The target was the Mu-like prophage FluMu N-terminal domain-containing protein.

Target sequence: MAARKKTTTETTEVTAPAARLTVTCLRPGGIRRAGRRWDEGETHLAPADLTPLDRARLEADPFFRVTEAPAPAASEG

Starting binder: SDKDFEEIVKKVEEAIKNGEVKSNDDLVNVFGVLLLKKYPDAIGVIVDAEAEFWDYIEKNKKNFSIREKMDIMKNILFKDFRKFLKRKAANQ

Co-folded model of the target and the binder:
């Protein structure tokens, strides 16, 4: 029960406010696309993890859904 | 122009000879990277051509060689790239 150095006055949860991509592979058994293998299900990425070409590849593929959640602070237009 | 496309095809052929293409995805990636490097505004046409390639390969359960797959992708890209070039020239 050592008091850890909580010099951070803000109680920030582990989930930082940042834009995120969710890439959902709909193909059972997975599939190789955009230079990598994708398992069926959701993969959470930062937007910088995909090149614009790779993102467009997945967005155009019927086996994939790409959803971007803006950072909470960024959504204040 | 068609000349730039032929140059890209030759570079893909070199990649195949160099052993850099080991999968269908490698083939698609080499084409896409080379096309995007020469034509940064070509993401749409590249992606459309790639989708056609994947559909063709899945519908044809034939065991194509890497060279045959290169020719298939080349033909799809040539068709779609000509439309892209015509649209681009009309906008100039």

All structures and binding changes described here were predicted by computation, and none was measured.

The binder mutant p.Asp25Gly/p.Glu58Gln ranked lower than the starting design. In binder helix 2, Asp25 had rested against target Arg32 and Arg33, forming a salt bridge with Arg32 and hydrogen bonds to the backbone of Ala34 and Gly35. Binder Glu58, in helix 3, had paired with target Arg27. The mutant could not be placed reliably on the target. Removing acids that faced arginines was a plausible cause, though the two edits were not separated.

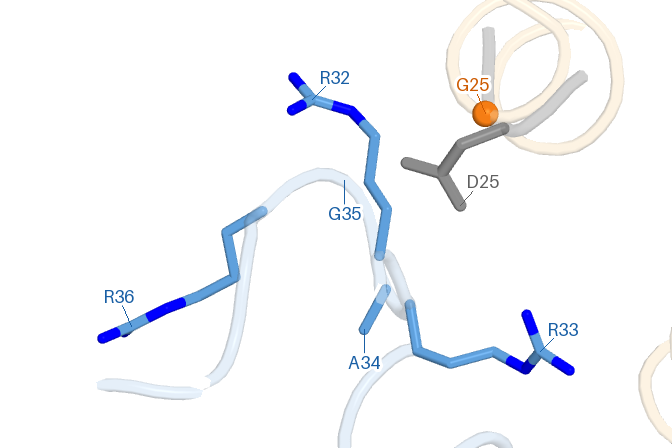
Binder p.Asp25Gly beside target Arg32 to Arg36, with the old side chain in gray, the new one in orange and target residues in blue. Each close-up shows one of several predicted models, with close polar atoms joined by dashes; the text goes by what most predictions agree on, which may be fewer bonds.

With p.Leu36Met/p.Glu50Leu, the binder came out behind the start in the prediction. Its Leu36, in helix 2, had made a nonpolar contact with target Leu53, while its Glu50, in helix 3, had lain along target Arg57 in a salt bridge. No dependable arrangement emerged for the mutant. Methionine kept a nonpolar side chain, so replacing the acid was the larger chemical change.

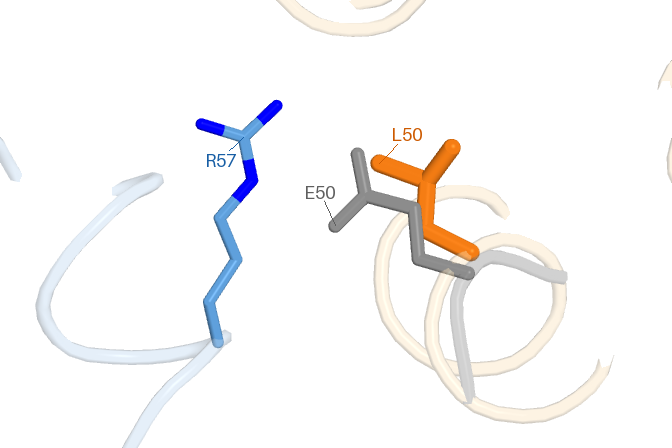
Binder p.Glu50Leu near target Arg57, overlaid on the earlier design's pose.

On its own, p.Glu50Leu was also predicted to impair binding, and it left the binder's placement uncertain. Leucine could lie along the aliphatic stem of target Arg57 but could not pair with its charge, which suggested that the salt bridge mattered. The start remained the running best.

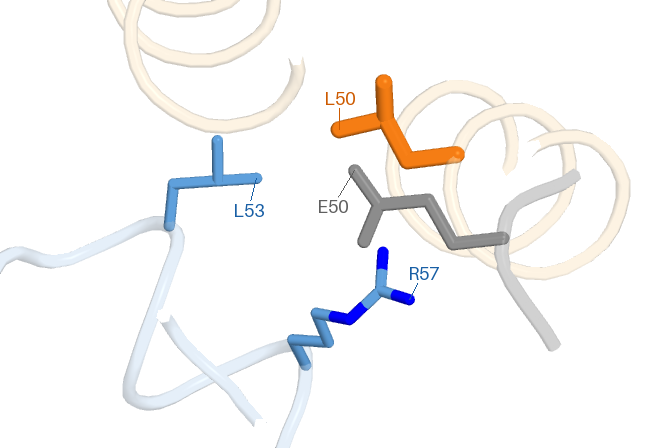
Binder p.Glu50Leu with target Leu53 and Arg57.

The edit p.Val33Ala ranked higher and was carried forward. Valine, in binder helix 2, had only grazed target Leu53, and alanine made no lasting contact with the target, so the contacts did not explain the gain. Alanine may simply have suited the helix better than a beta-branched residue.

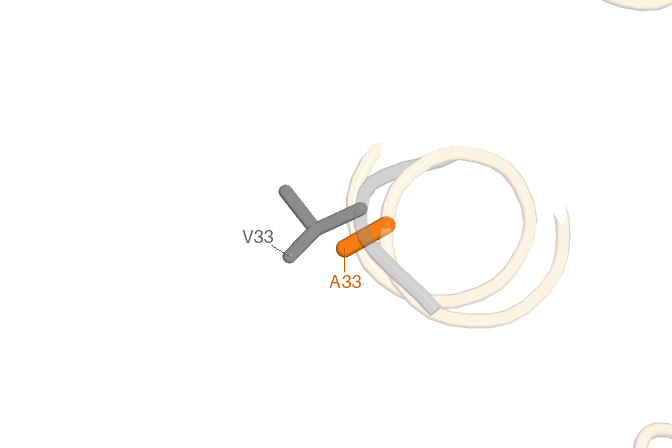
Binder p.Val33Ala, with no target residue near enough to draw.

Mutant p.Asp25Val fell far behind the running best in the prediction and had no well-defined position on the target. Valine was close to aspartate in size, but its side chain could neither pair with target Arg32 nor hydrogen-bond to the backbone of target Ala34 and Gly35. This single edit pointed to the carboxylate as the feature that suited the site.

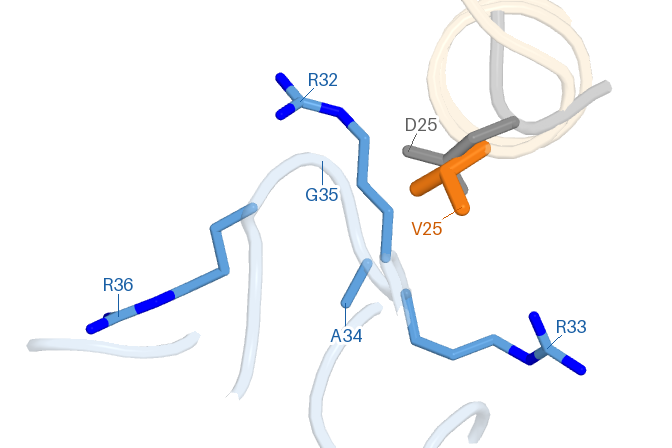
Binder p.Asp25Val facing target Arg32, Arg33, Ala34 and Gly35.

The pair p.Asp48Ser/p.Ile57Leu was predicted to improve binding and became part of the running best. Both positions lay in binder helix 3, and neither touched the target consistently before or after. The contacts offered no explanation, and neither edit could be credited alone.

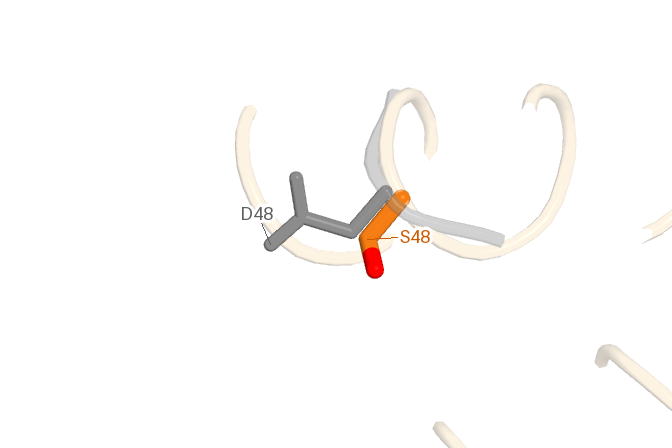
Binder p.Asp48Ser, with no target residue within drawing distance.

Combining p.Asp25Trp/p.Leu36Ser/p.Trp54Gln gave a mutant that ranked far lower. It replaced the acid facing target Arg32 with a bulky ring, the leucine that brushed target Leu53 with a small polar group, and the helix 3 tryptophan that lay against target Arg33 with an amide. No reliable complex was modelled, and any of these changes could have contributed.

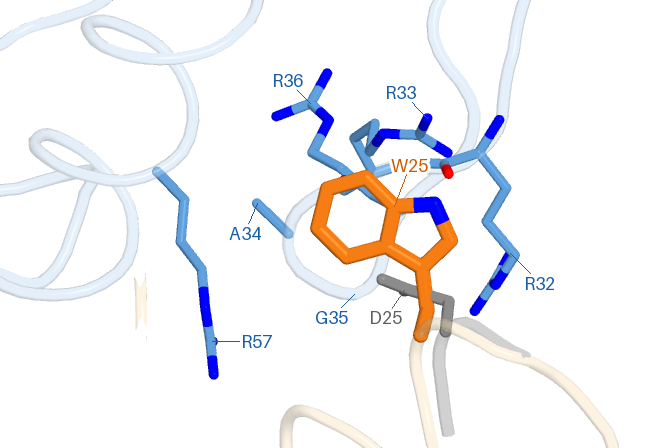
Binder p.Asp25Trp superimposed on the earlier pose, with target Arg32 to Arg36 and Arg57.

For p.Asp25Glu/p.Val28Trp/p.Ile46Trp, the prediction was greatly impaired binding, with the docking unresolved. Binder Val28 and Ile46 had made only glancing contact with target Arg57 and Leu53, respectively, but light contact did not necessarily mean room for tryptophan. Glutamate kept the charge facing target Arg32, though its extra methylene may have spoiled the fit to the adjoining backbone. These effects could not be told apart.

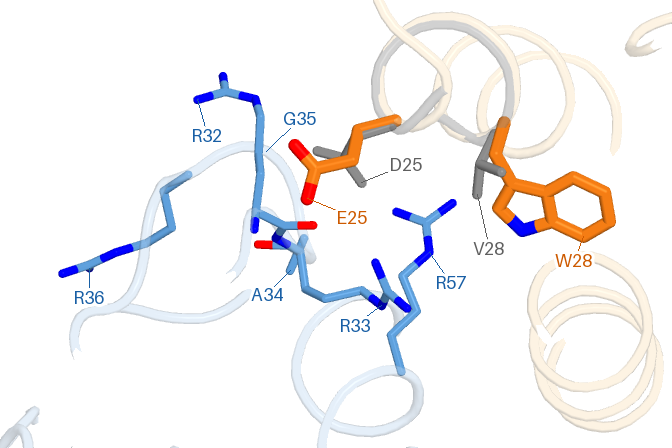
Binder p.Asp25Glu/p.Val28Trp overlaid on the earlier pose, near target Arg32 to Arg36 and Arg57.

The prediction put p.Asp25Gln/p.Val47Ala/p.Trp54Leu far behind the running best and yielded no trustworthy placement. Binder Val47, in helix 3, had sat against Ala56 and Arg57 of the target helix, and alanine offered less surface there. The mutant also gave up the charge opposite target Arg32 and the aromatic face against target Arg33, so no one edit could be blamed.

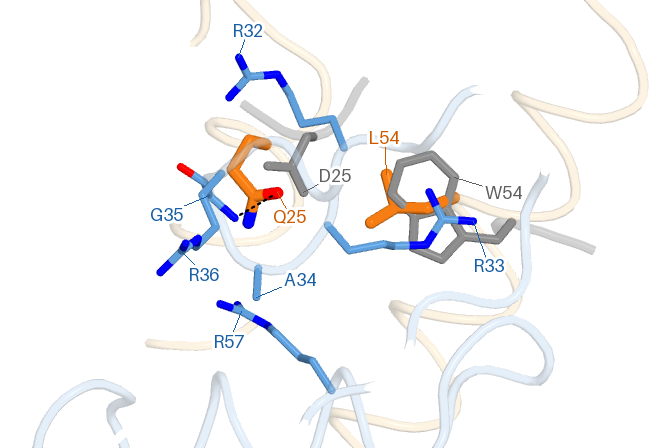
Binder p.Asp25Gln/p.Trp54Leu with target Arg32 to Arg36 and Arg57.

The single edit p.Ile43Leu ranked far lower. Isoleucine, in binder helix 3, had nestled against target Leu53, whereas the mutant had no clear binding geometry. Because the two side chains were isomers with similar hydrophobicity, the result suggested that shape and branching mattered at this position.

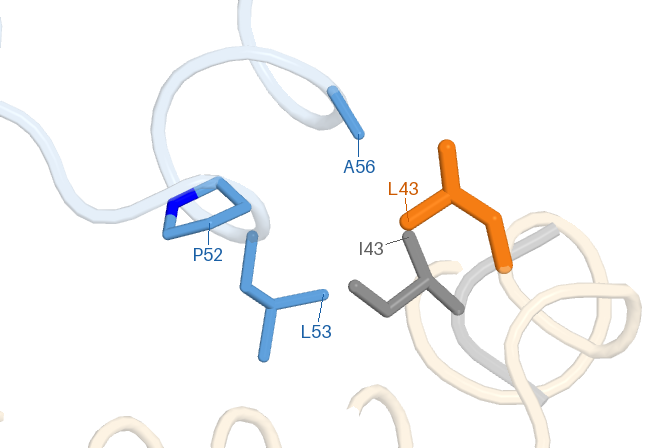
Binder p.Ile43Leu beside target Pro52, Leu53 and Ala56.

Mutant p.Asn29Asp/p.Leu57Ala/p.Asn63Asp was predicted to impair binding severely. Binder Asn29, in helix 2, had hydrogen-bonded to target Arg57, while the binder's Leu57 and its loop residue Asn63 had no persistent target contacts. An acid might have been expected to suit the arginine, yet no convincing complex formed in the model. The contacts did not explain this, and the two edits away from the interface could also have been responsible.

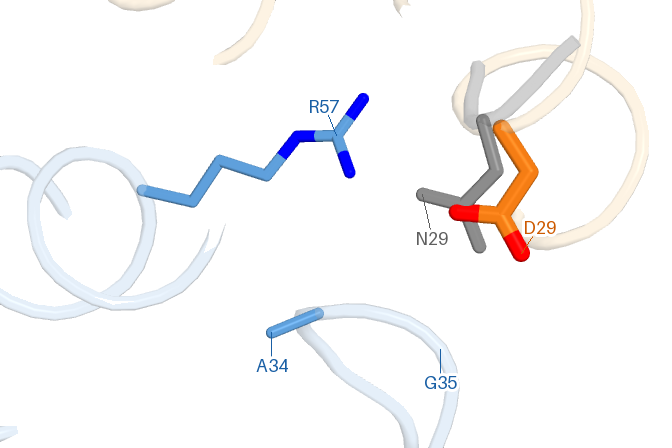
Binder p.Asn29Asp with target Ala34, Gly35 and Arg57.

In binder helix 2, p.Val28Ile/p.Gly32Ala/p.Ala33Lys came out ahead in the prediction and became the running best. Binder Ile28 skimmed target Arg57 as valine had, and the light contact at binder position 32 moved from target Arg57 to Leu53. The new Lys33 lay against that leucine, presumably through its methylene chain, where alanine had made no regular contact.

The whole binder also shifted. Its Asp25 kept the salt bridge to target Arg32 and settled against Gly35, but lost its contact with target Arg33 and its hydrogen bonds to the loop backbone. Binder Ile43 gained contact with target Ala56 and Arg57. Better coverage of the target helix may have outweighed the losses, although no edit was isolated.

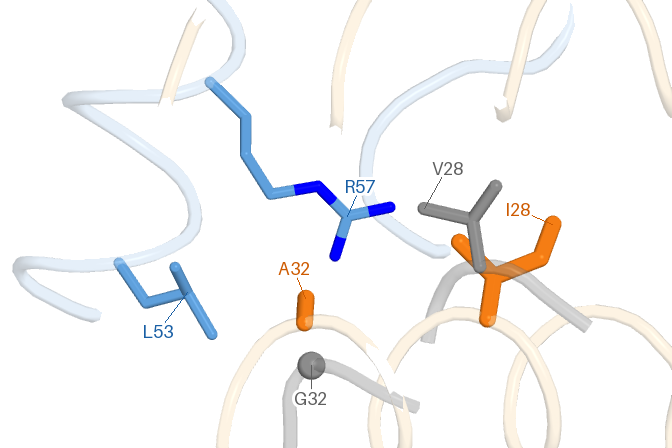
Binder p.Val28Ile/p.Gly32Ala near target Leu53 and Arg57.

On that background, p.Lys33Arg/p.Val47Ile ranked far lower. Binder Lys33 had covered target Leu53, and binder Val47 had come to sit among target Arg57, Ala60 and Asp61. Both edits preserved chemical character while adding bulk, and the mutant could not be docked with confidence. Crowding at either site was a possible reason.

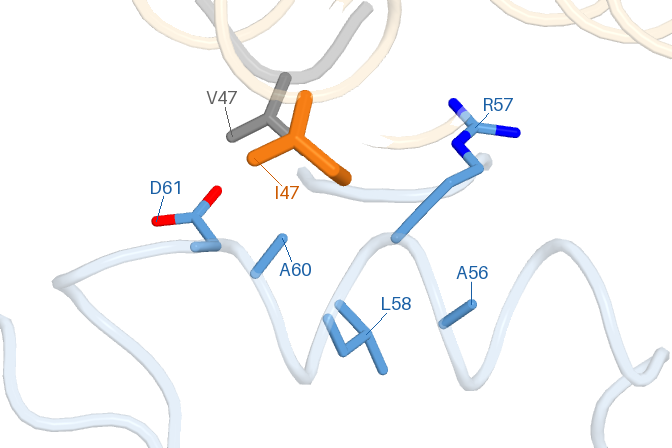
Binder p.Val47Ile among target Ala56, Arg57, Ala60 and Asp61.

With p.Asp25Tyr/p.Ile43Leu/p.Val47Glu, predicted binding was greatly impaired and the binder's position was left in doubt. The mutant removed the charged partner of target Arg32 and reshaped the side chain lying across target Ala56, Arg57 and Ala60. It also put an acid where valine had touched target Asp61, which may have caused repulsion. The leucine edit had already ranked far lower alone, though that was before the binder shifted.

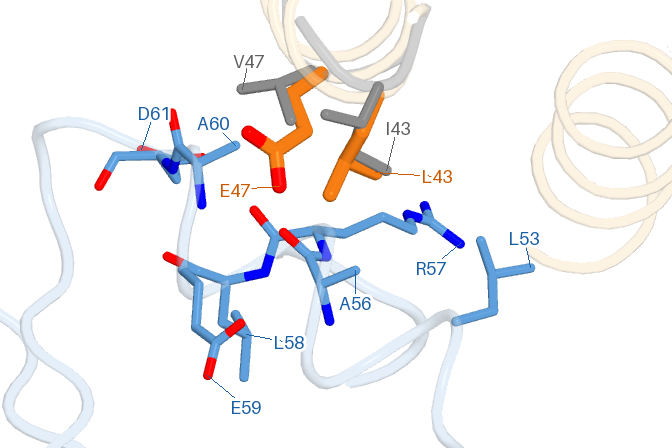
Binder p.Ile43Leu/p.Val47Glu superimposed on the earlier pose, with target Leu53 and Ala56 to Asp61.

The combination p.Leu36His/p.Phe64Tyr/p.Asp80Tyr ranked higher, and all three edits were kept. Binder His36 rested against target Leu53, which leucine had only brushed. Binder positions 64, in a loop, and 80, in helix 4, had no stable target contact before or after. Elsewhere, binder Trp54 gained a hydrogen bond to the backbone of target Arg32, while binder Ile43 lost contact with target Arg57 and Ala60. The histidine ring may have covered the target leucine better, but indirect effects of the tyrosines could not be excluded.

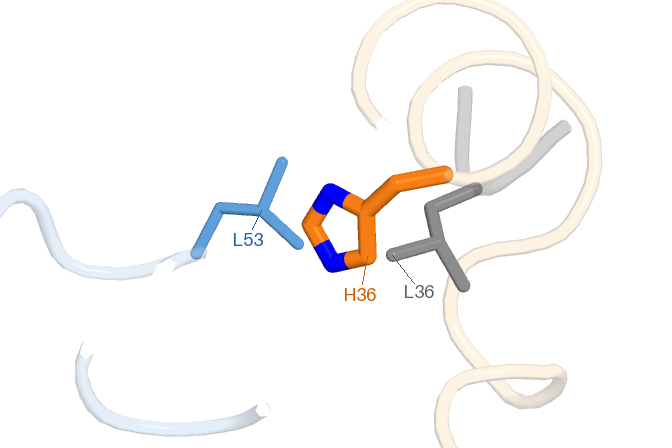
Binder p.Leu36His beside target Leu53.

Mutant p.Ala32Ser/p.Val47Glu/p.Glu50Tyr came out far behind in the prediction, without a dependable bound structure. Binder Glu50 had touched target Arg33, hydrogen-bonded to the backbone of target Ala34 and formed a salt bridge with target Arg57, a set of roles that tyrosine was unlikely to fill. The other edits placed an acid near target Asp61 and a hydroxyl where alanine had lightly met target Leu53 and Arg57. Each edit's share remained unknown.

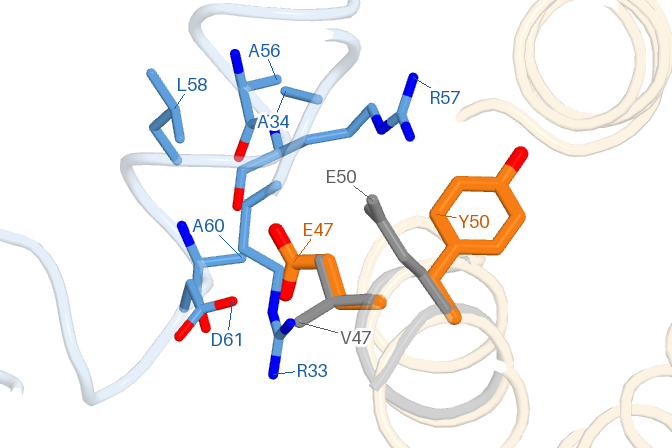
Binder p.Val47Glu/p.Glu50Tyr overlaid on the earlier pose, with target Arg33, Ala34, Arg57, Ala60 and Asp61.

The edits p.Asp25Glu/p.Ala32Glu/p.Val47Ala together ranked far lower than the running best. They lengthened the acid paired with target Arg32, brought a charge next to target Leu53 and trimmed the side chain that met target Arg57, Ala60 and Asp61. The modelled complex was too uncertain to show new contacts, but the result suggested that adding acid near an arginine did not ensure a fit.

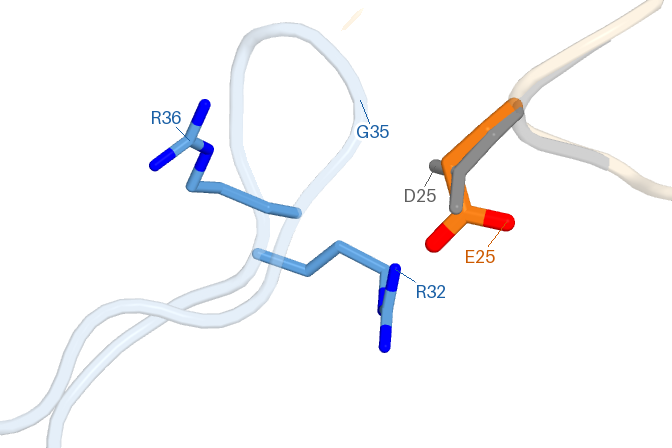
Binder p.Asp25Glu superimposed on the earlier pose, beside target Arg32, Gly35 and Arg36.

The best design overall carried p.Val28Ile/p.Gly32Ala/p.Val33Lys/p.Leu36His/p.Asp48Ser/p.Ile57Leu/p.Phe64Tyr/p.Asp80Tyr. It ranked far higher than the start, and its interface was predicted with confidence.

Final binder: SDKDFEEIVKKVEEAIKNGEVKSNDDLINVFAKLLHKKYPDAIGVIVSAEAEFWDYLEKNKKNYSIREKMDIMKNILFKYFRKFLKRKAANQ

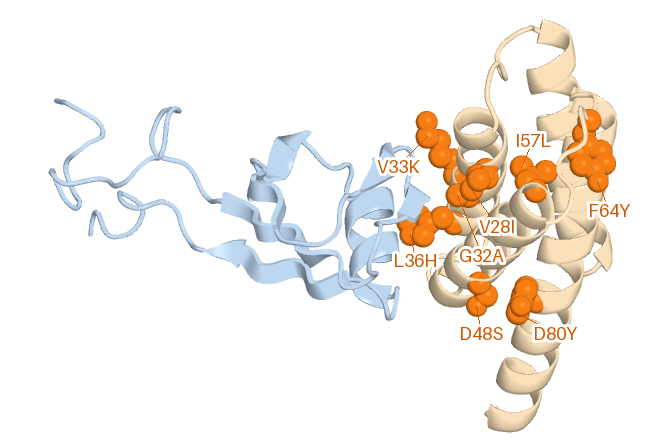
The whole final complex, with the target in pale blue, the binder in pale orange and side chains that differ from the start as orange spheres.

The predictions favored a binder whose helices 2 and 3 met the target's arginines with well-placed polar groups. Binder Asp25 supplied a short acid for target Arg32, while binder Glu50 and Asn29 gave target Arg57 a salt bridge and a hydrogen bond. Binder Trp54 added an aromatic contact and a backbone hydrogen bond at target Arg32. Single edits supported keeping both acids, whereas Asn29 and Trp54 were changed only in combinations.

Along the target helix, the predictions favored closely fitting nonpolar side chains: binder Ile43 at target Ala56, binder Ile46 at target Arg57, and binder Val47 among target Arg57, Ala60 and Asp61. Of these, only Ile43 was tested alone. The room for change at the interface lay in helix 2, where Ile28, Ala32, Lys33 and His36 arrived in higher-ranking combinations, the latter two covering target Leu53. The changes to avoid, on this evidence, were replacing binder Asp25 or Glu50, swapping Ile43 even for leucine and, less certainly, making Val47 smaller, larger or charged.